Scientist: An arginine juts from a helix of our target, archaeal NrdH-redoxin, beside a small hydrophobic patch and a loop carrying another arginine. An 86-residue minibinder is modeled against that site.

The target sequence is: MTRVVVYTAPNSEWCEKVKQFLKENDIRFDEVDLSKEPERIRELEQKSGQRGVPVIDVDGVIVVGFDEEKLIKALHL

The starting binder is: MKKVTKKELKDLVEALEKVLPKHPHLKPYFDIFKNLEAQVEEEIEFEEETVYKFDYLSLLLNSGNVSKLEEVAAELAESILEKASQ

A model of the two together, with the target as the first chain:
């Protein structure tokens, strides 16, 4: 089973676009809202090399921002 | 207690400086952060909750889509000033 984690913050157009893309493709995901769990921002930085959202972790493959091409490849769509 | 490095402080100051033209009301907080960055040689320790505010402000600035930016900046500035008074 592919594990997908999406790191988000409120009021982010790009975070909403990522979540919509995943839902449209029937991909289950866990959401980490960094306004509610700021202690995990350093986890995000360690994984992605930067502190911005959205970040999508697809079984360890890190996609920064809404990069549809990379998401399609990582999710085998 | 957790650490914030001089590089992390410099990165925050630079990111905040970029938004000042559109958000001039943030200038007082920018001045506080810049003064701190100038005083720190390698790193500084804060309580964990203060470091979380630091991390979240950095995240908002680097995401380019920010709500409550002033609120977070003000809370962080207050925590910095409290530490300086000790």
């Amino acid at each position: 089973m592919t594990r997908v984690v999406v790191y988000t913050a409120p009021n982010s157009e790009w975070c909403e676009k990522v979540k919509q893309f995943l839902k449209e493709n029937d991909i289950r995901f866990d959401e980490v809202d960094l306004s509610k769990e700021p202690e995990r921002i350093r986890e995000l930085e360690q994984k992605s090399g930067q502190r911005g959202v959205p970040v999508i972790d697809v079984d360890g493959v890190i996609v920064v921002g809404f990069d549809e091409e990379k998401l399609i490849k990582a999710l085998h769509l | 207690m957790k650490k914030v490095t001089k590089k992390e402080l410099k990165d925050l100051v630079e990111a905040l400086e970029k938004v000042l033209p559109k958000h001039p009301h943030l200038k007082p907080y920018f001045d506080i952060f810049k003064n701190l960055e100038a005083q720190v040689e390698e790193e500084i320790e804060f309580e964990e909750e203060t470091v979380y505010k630091f991390d979240y402000l950095s995240l908002l600035l680097n995401s380019g889509n920010v709500s409550k930016l002033e609120e977070v900046a003000a809370e962080l500035a207050e925590s910095i000033l409290e530490k300086a008074s000790q």

How do they meet?

Colleague: The complexes are computed models, and every binding outcome is a prediction drawn from them, not a measurement. Your arginines are target R42 and R51, both salt-bridged to binder E8 and D55. The binder's third helix lays Y56 and L59 across the patch formed by target L34, I41 and V53.

Scientist: What does E8D/Y52N do, in the binder's first and third helices?

Colleague: Predicted affinity is higher, so this mutant becomes the parent sequence. The shorter D8 keeps the salt bridge to target R51, loses the one to R42 and stays near the like-charged E45. N52 rests on target P38, where tyrosine also covered E39. These contacts don't explain the gain, and neither mutation can be credited alone.

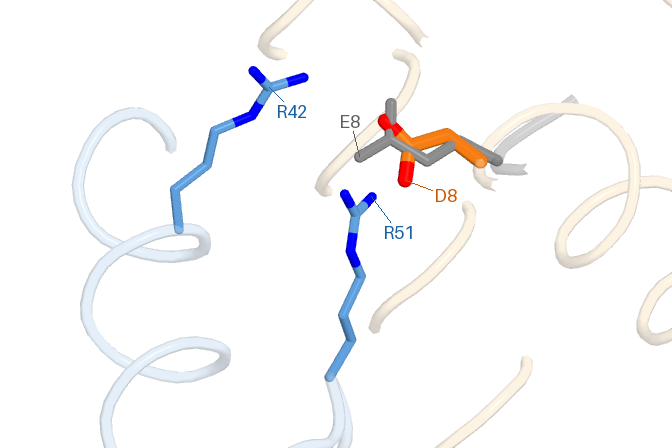
E8D near target R42 and R51, with the old side chain gray, the new one orange and target residues blue. Only one of the repeated predictions is pictured each time, with dashes for its possible hydrogen bonds; some don't hold up in repeat predictions, and the text doesn't count them.

Scientist: And L59Q/S63W, both in the third helix?

Colleague: That is expected to be a far weaker binder. In the parent sequence, L59 covers the hydrophobic patch and S63 hydrogen-bonds to the backbone of target V53. The mutant cannot be placed reliably, but a polar group on that patch and a bulky ring replacing serine could both be costly.

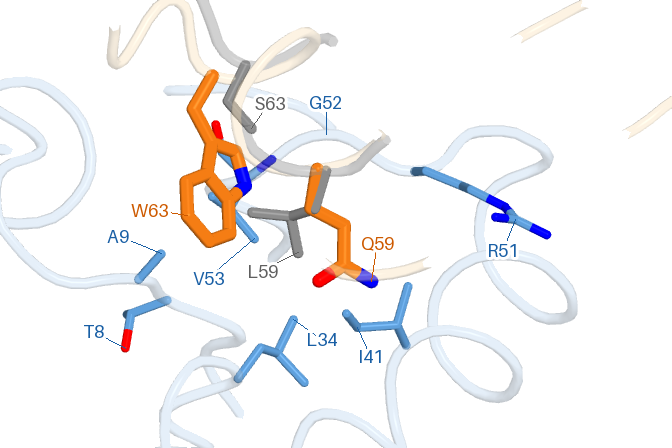
L59Q/S63W laid onto the parent's pose, near target L34, I41 and V53.

Scientist: How does V51W fare, earlier in that helix?

Colleague: Predicted affinity is much lower. Binder V51 only grazes target R42, whereas tryptophan lies against E39 and R42. Binder K3 loses its backbone hydrogen bond to R42, so the ring may disturb the arrangement around that arginine.

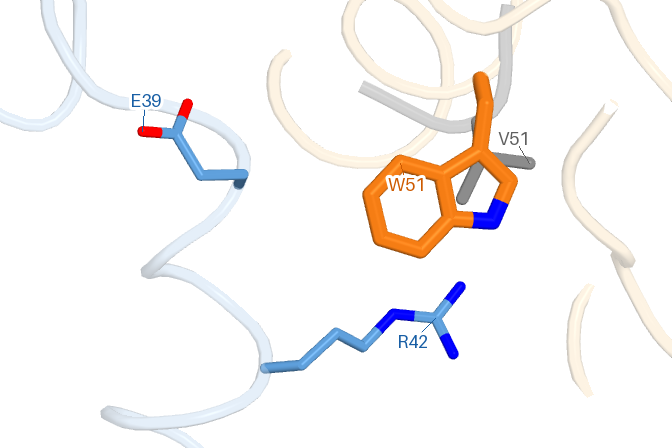
V51W beside target E39 and R42.

Scientist: What about T50L/K68D, in the third and fourth helices?

Colleague: The pair is expected to help, and it is carried forward. Binder position 50 has no steady target contact either way, while D68 now brushes target N11. Binder N65 regains a hydrogen bond to the N11 backbone, and binder S67 stops packing against N11. Leucine may suit the helix better than threonine, but the mutations aren't tested apart.

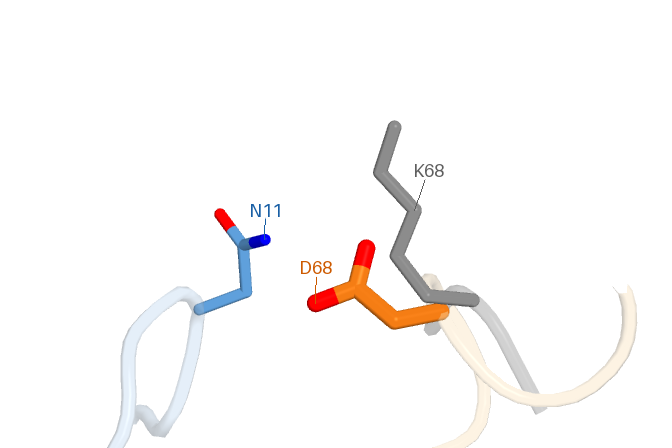
K68D beside target N11.

Scientist: What happens with Y56E/S67D, in those same helices?

Colleague: Predicted affinity falls sharply. Binder Y56 normally lies against target L34, S35 and I41, while S67 lightly touches target N11. No dependable pose emerges, though glutamate seems a poor substitute for an aromatic ring on a largely nonpolar surface.

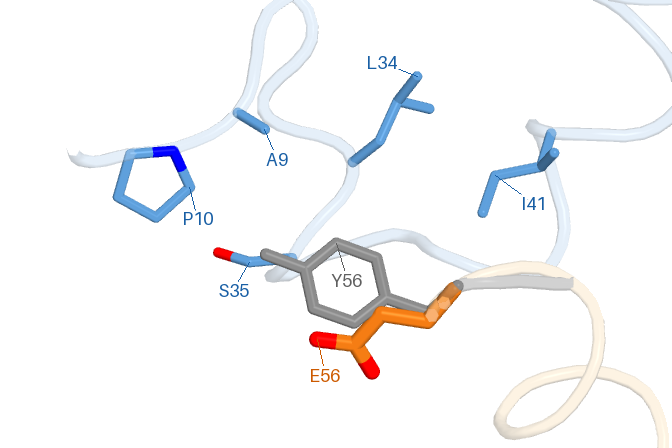
Y56E laid onto the parent's pose, near target L34, S35 and I41.

Scientist: And D11E, in the first helix?

Colleague: Predicted affinity is essentially unchanged, and the parent sequence keeps D11. Neither side chain makes lasting contact with the target, and the charge stays the same.

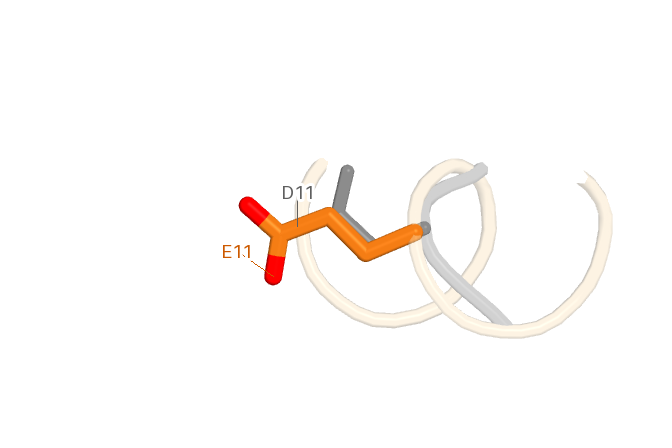
D11E, with no target residue close enough to be drawn.

Scientist: What does F54Y/Y56H do in the third helix?

Colleague: It is expected to hurt badly. Binder F54 only skims target R51, whereas Y56 sits on the hydrophobic patch. Histidine is smaller and more polar, so it may cover that patch poorly, but the mutant's placement is uncertain and F54Y may share the blame.

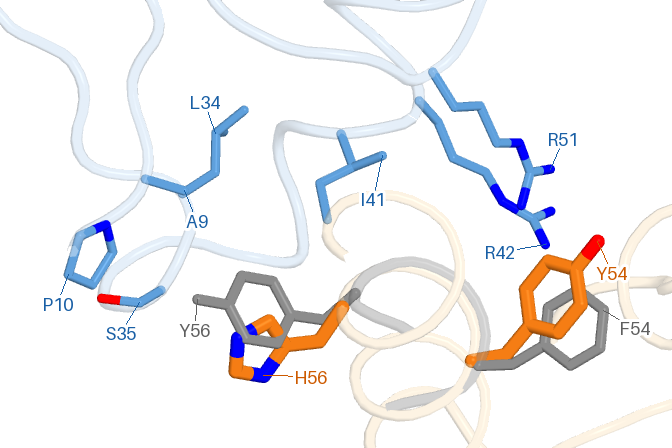
F54Y/Y56H laid onto the parent's pose, near target L34, S35, I41 and R51.

Scientist: How about D55V, between those positions?

Colleague: This mutant is expected to be a much weaker binder. Binder D55 nestles against target I41 and R42 and forms salt bridges with R42 and R51. Valine yields no trustworthy pose, plausibly because it has no charge to pair with the arginines.

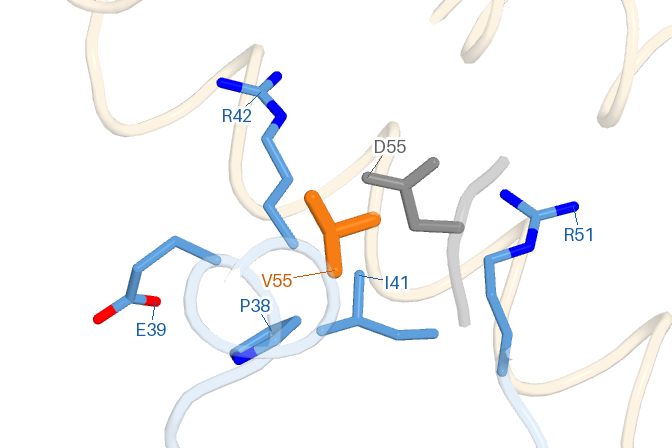
D55V near target I41, R42 and R51.

Scientist: And N65L, in the loop after the third helix?

Colleague: Predicted affinity is higher, and L65 joins the parent sequence. Asparagine hydrogen-bonds to the backbone of target P10 and N11, while leucine instead packs against S12. Those hydrogen bonds may be worth little in competition with water, making nonpolar packing a profitable trade.

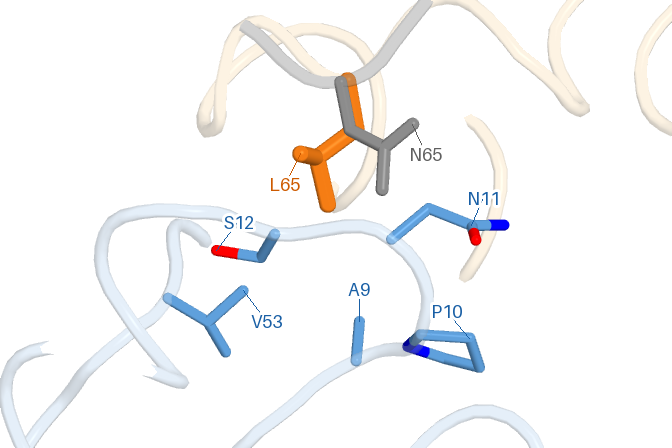
N65L beside target P10, N11 and S12.

Scientist: What comes of F54W/L59V, back in the third helix?

Colleague: A weaker binder is expected. V59 still reaches the hydrophobic patch and adds target R51, while W54 loses phenylalanine's light touch on R51. Binder D55 now packs against that arginine, but binder D8 loses its salt bridge to it. The lost pairing or the shorter side chain at 59 could be responsible.

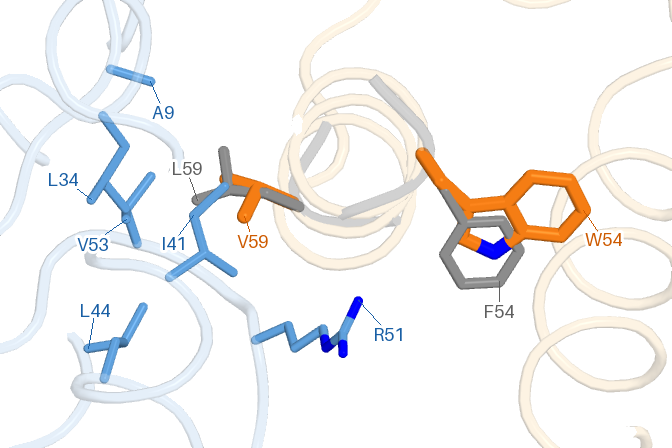
F54W/L59V near target L34, I41, R51 and V53.

Scientist: What about S58G/L65V, in that helix and the following loop?

Colleague: Predicted affinity is lower. Binder position 58 grazes target R51 either way, and V65 touches target N11 as well as S12. Binder L59, S63 and D68 also gain contacts, so the contacts don't explain the decline. Glycine may destabilize the helix.

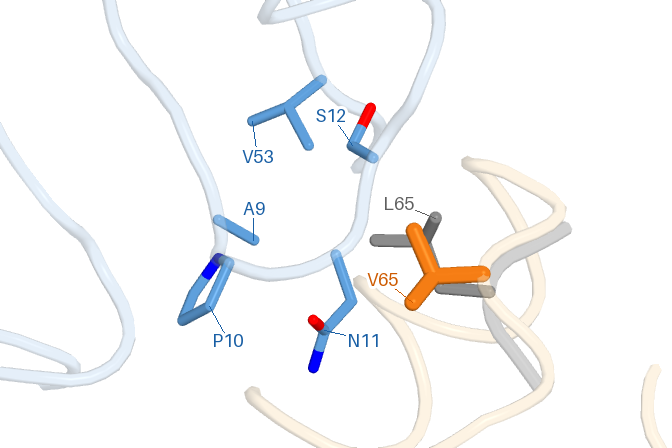
L65V beside target N11 and S12.

Scientist: And K3R/S63N, in the first strand and third helix?

Colleague: Together they are expected to hurt greatly. R3 keeps the backbone hydrogen bond to target R42. N63 keeps serine's bond to the target V53 backbone, adds one to the R51 backbone and leans on G52. However, binder D8 loses its bridge to target R51, and binder L59 comes off target V53. Perhaps the larger residue at 63 displaces its neighbors.

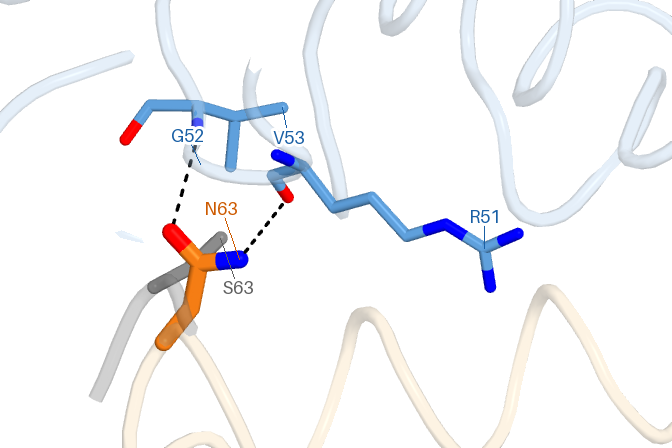
S63N beside target R51, G52 and V53.

Scientist: How does D8Y/D55T do, in the first and third helices?

Colleague: Predicted affinity is far lower. The mutations remove the carboxylates that pair with target R42 and R51. With no reliable pose to inspect, lost charge pairing is a reasonable inference.

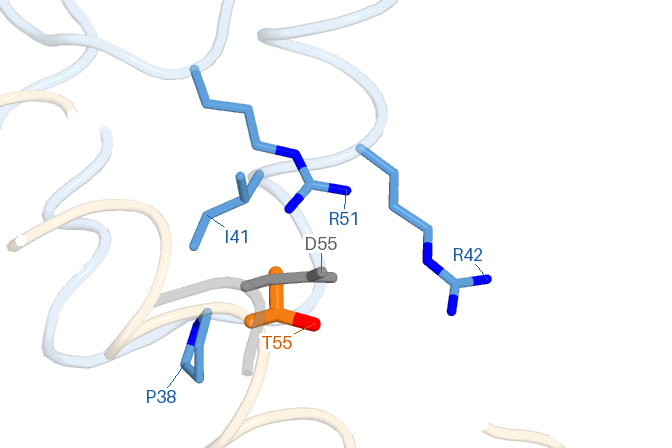
D55T near target I41, R42 and R51.

Scientist: What does F54Y do alone?

Colleague: It is expected to hurt. Tyrosine skims target R51 just as phenylalanine does, but the salt bridge from binder D8 to R51 disappears. That also happens in the mutant carrying F54W, suggesting that a larger ring here unsettles the pairing.

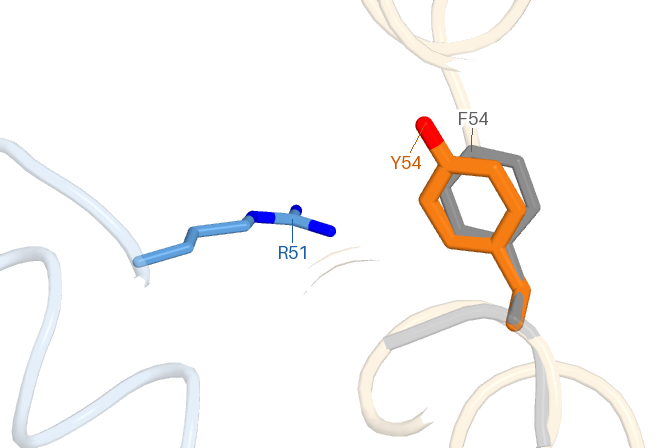
F54Y beside target R51.

Scientist: And L59P/N62D, along the third helix?

Colleague: Predicted affinity drops steeply. In the parent sequence, L59 sits on the hydrophobic patch and N62 brushes target R51 and G52. The mutant's pose is unresolved, but proline could both distort the helix and give up leucine's packing.

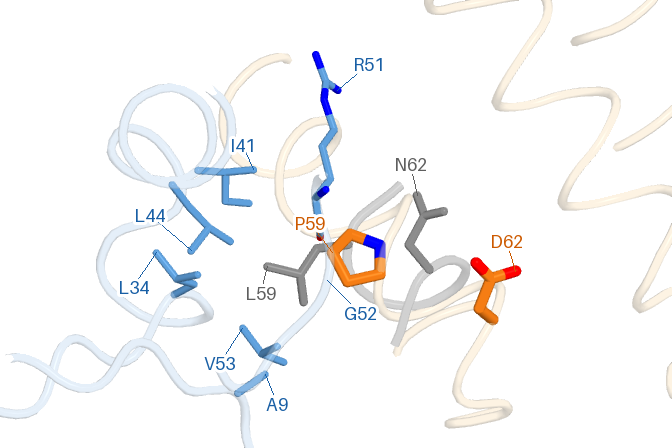
L59P/N62D laid onto the parent's pose, near target L34, I41, R51, G52 and V53.

Scientist: What about D55W?

Colleague: That mutant is expected to bind far more weakly. Tryptophan lies against target I41, R42 and R51, but aspartate's salt bridges are gone, as is binder K3's backbone hydrogen bond to R42. Bulk apparently cannot replace those polar interactions.

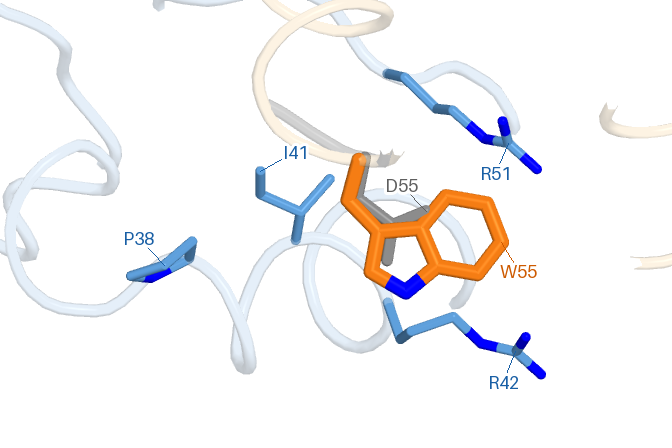
D55W near target I41, R42 and R51.

Scientist: How does K2R/D55E fare, in the first strand and third helix?

Colleague: Predicted affinity is much lower. E55 keeps the charge and touches target I41, yet forms neither salt bridge. Binder K2 only grazes target E39, whereas R2 presses against the like-charged target R42, and binder K3 loses its bond to R42. Repulsion and glutamate's extra length may both contribute.

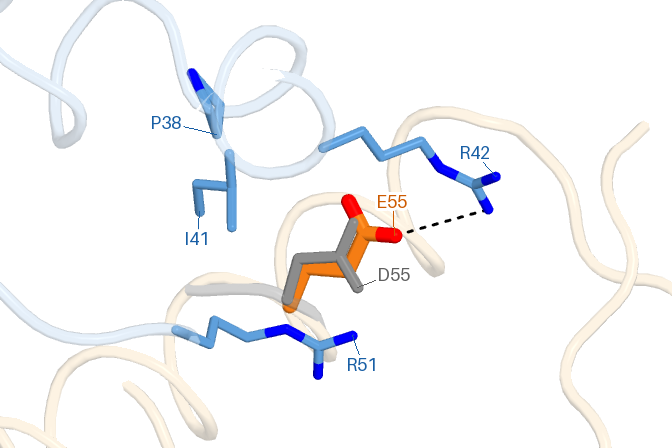
D55E near target I41, R42 and R51.

Scientist: And L59I/N62D?

Colleague: It is expected to hurt severely. I59 keeps leucine's partners and adds target R51, while D62 brushes target R51 and G52 as asparagine does. The contacts offer no explanation. Isoleucine's branching near the backbone or the new charge could be at fault.

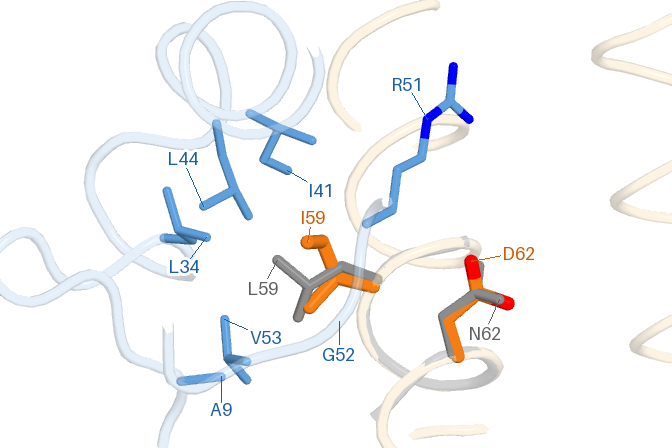
L59I/N62D near target L34, I41, R51, G52 and V53.

Scientist: What happens with V51Y/D55E, a helical turn apart?

Colleague: A far weaker binder is expected. Y51 hydrogen-bonds to target R42, which valine hardly reaches, and E55 keeps the salt bridges but approaches the negative target E45. Binder N62 gains packing against target R51, while binder K3 loses its bond to R42 and binder N52 loses a contact it has acquired with target E39. Even with the bridges intact, these larger side chains seem to fit poorly.

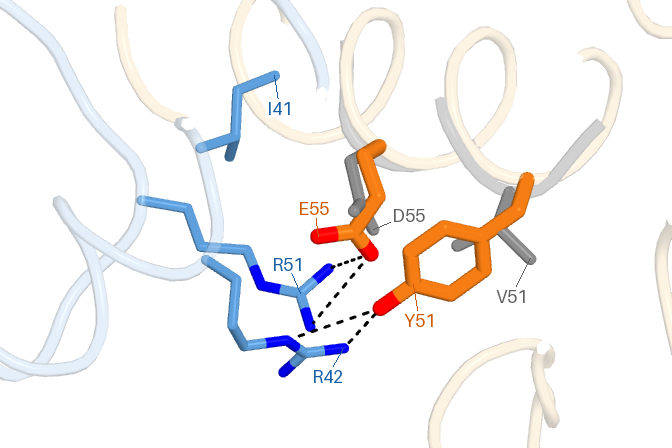
V51Y/D55E near target I41, R42 and R51.

Scientist: Which design comes out best overall?

Colleague: The one carrying E8D/T50L/Y52N/N65L/K68D. Its predicted affinity is far higher than the starting binder's, and its interface is modeled with confidence.

Its sequence is: MKKVTKKDLKDLVEALEKVLPKHPHLKPYFDIFKNLEAQVEEEIEFEEELVNKFDYLSLLLNSGLVSDLEEVAAELAESILEKASQ

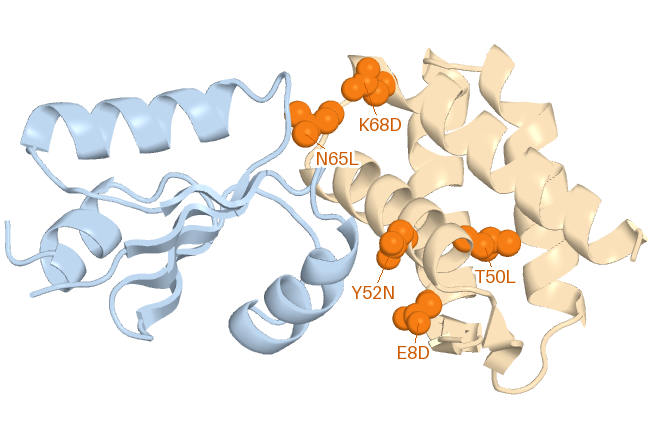
The whole final complex, with the target pale blue, the binder pale orange and side chains that differ from the start as orange spheres.

Scientist: So what does this target want from a binder?

Colleague: The predictions favor a helix that pairs with the arginines and covers the neighboring hydrophobic patch. That means aspartate at binder position 55, bridging target R42 and R51 with support from binder D8. Every mutant replacing D55 has much lower predicted affinity, although glutamate appears only alongside other mutations. Over target L34, I41 and V53, the models prefer the binder's aromatic Y56 and aliphatic L59, with a small S63 bonding to the target backbone. Those preferences all rest on paired mutations. At the edge, leucine at binder position 65, against target S12, is expected to help by itself.

The predictions argue against large rings at binder position 51, enlarging F54, polar replacements over the patch, and glycine or proline within the third helix. Added contacts are no assurance of a gain, particularly when they cost the binder its K3 backbone bond to target R42 or its D8 salt bridge to target R51.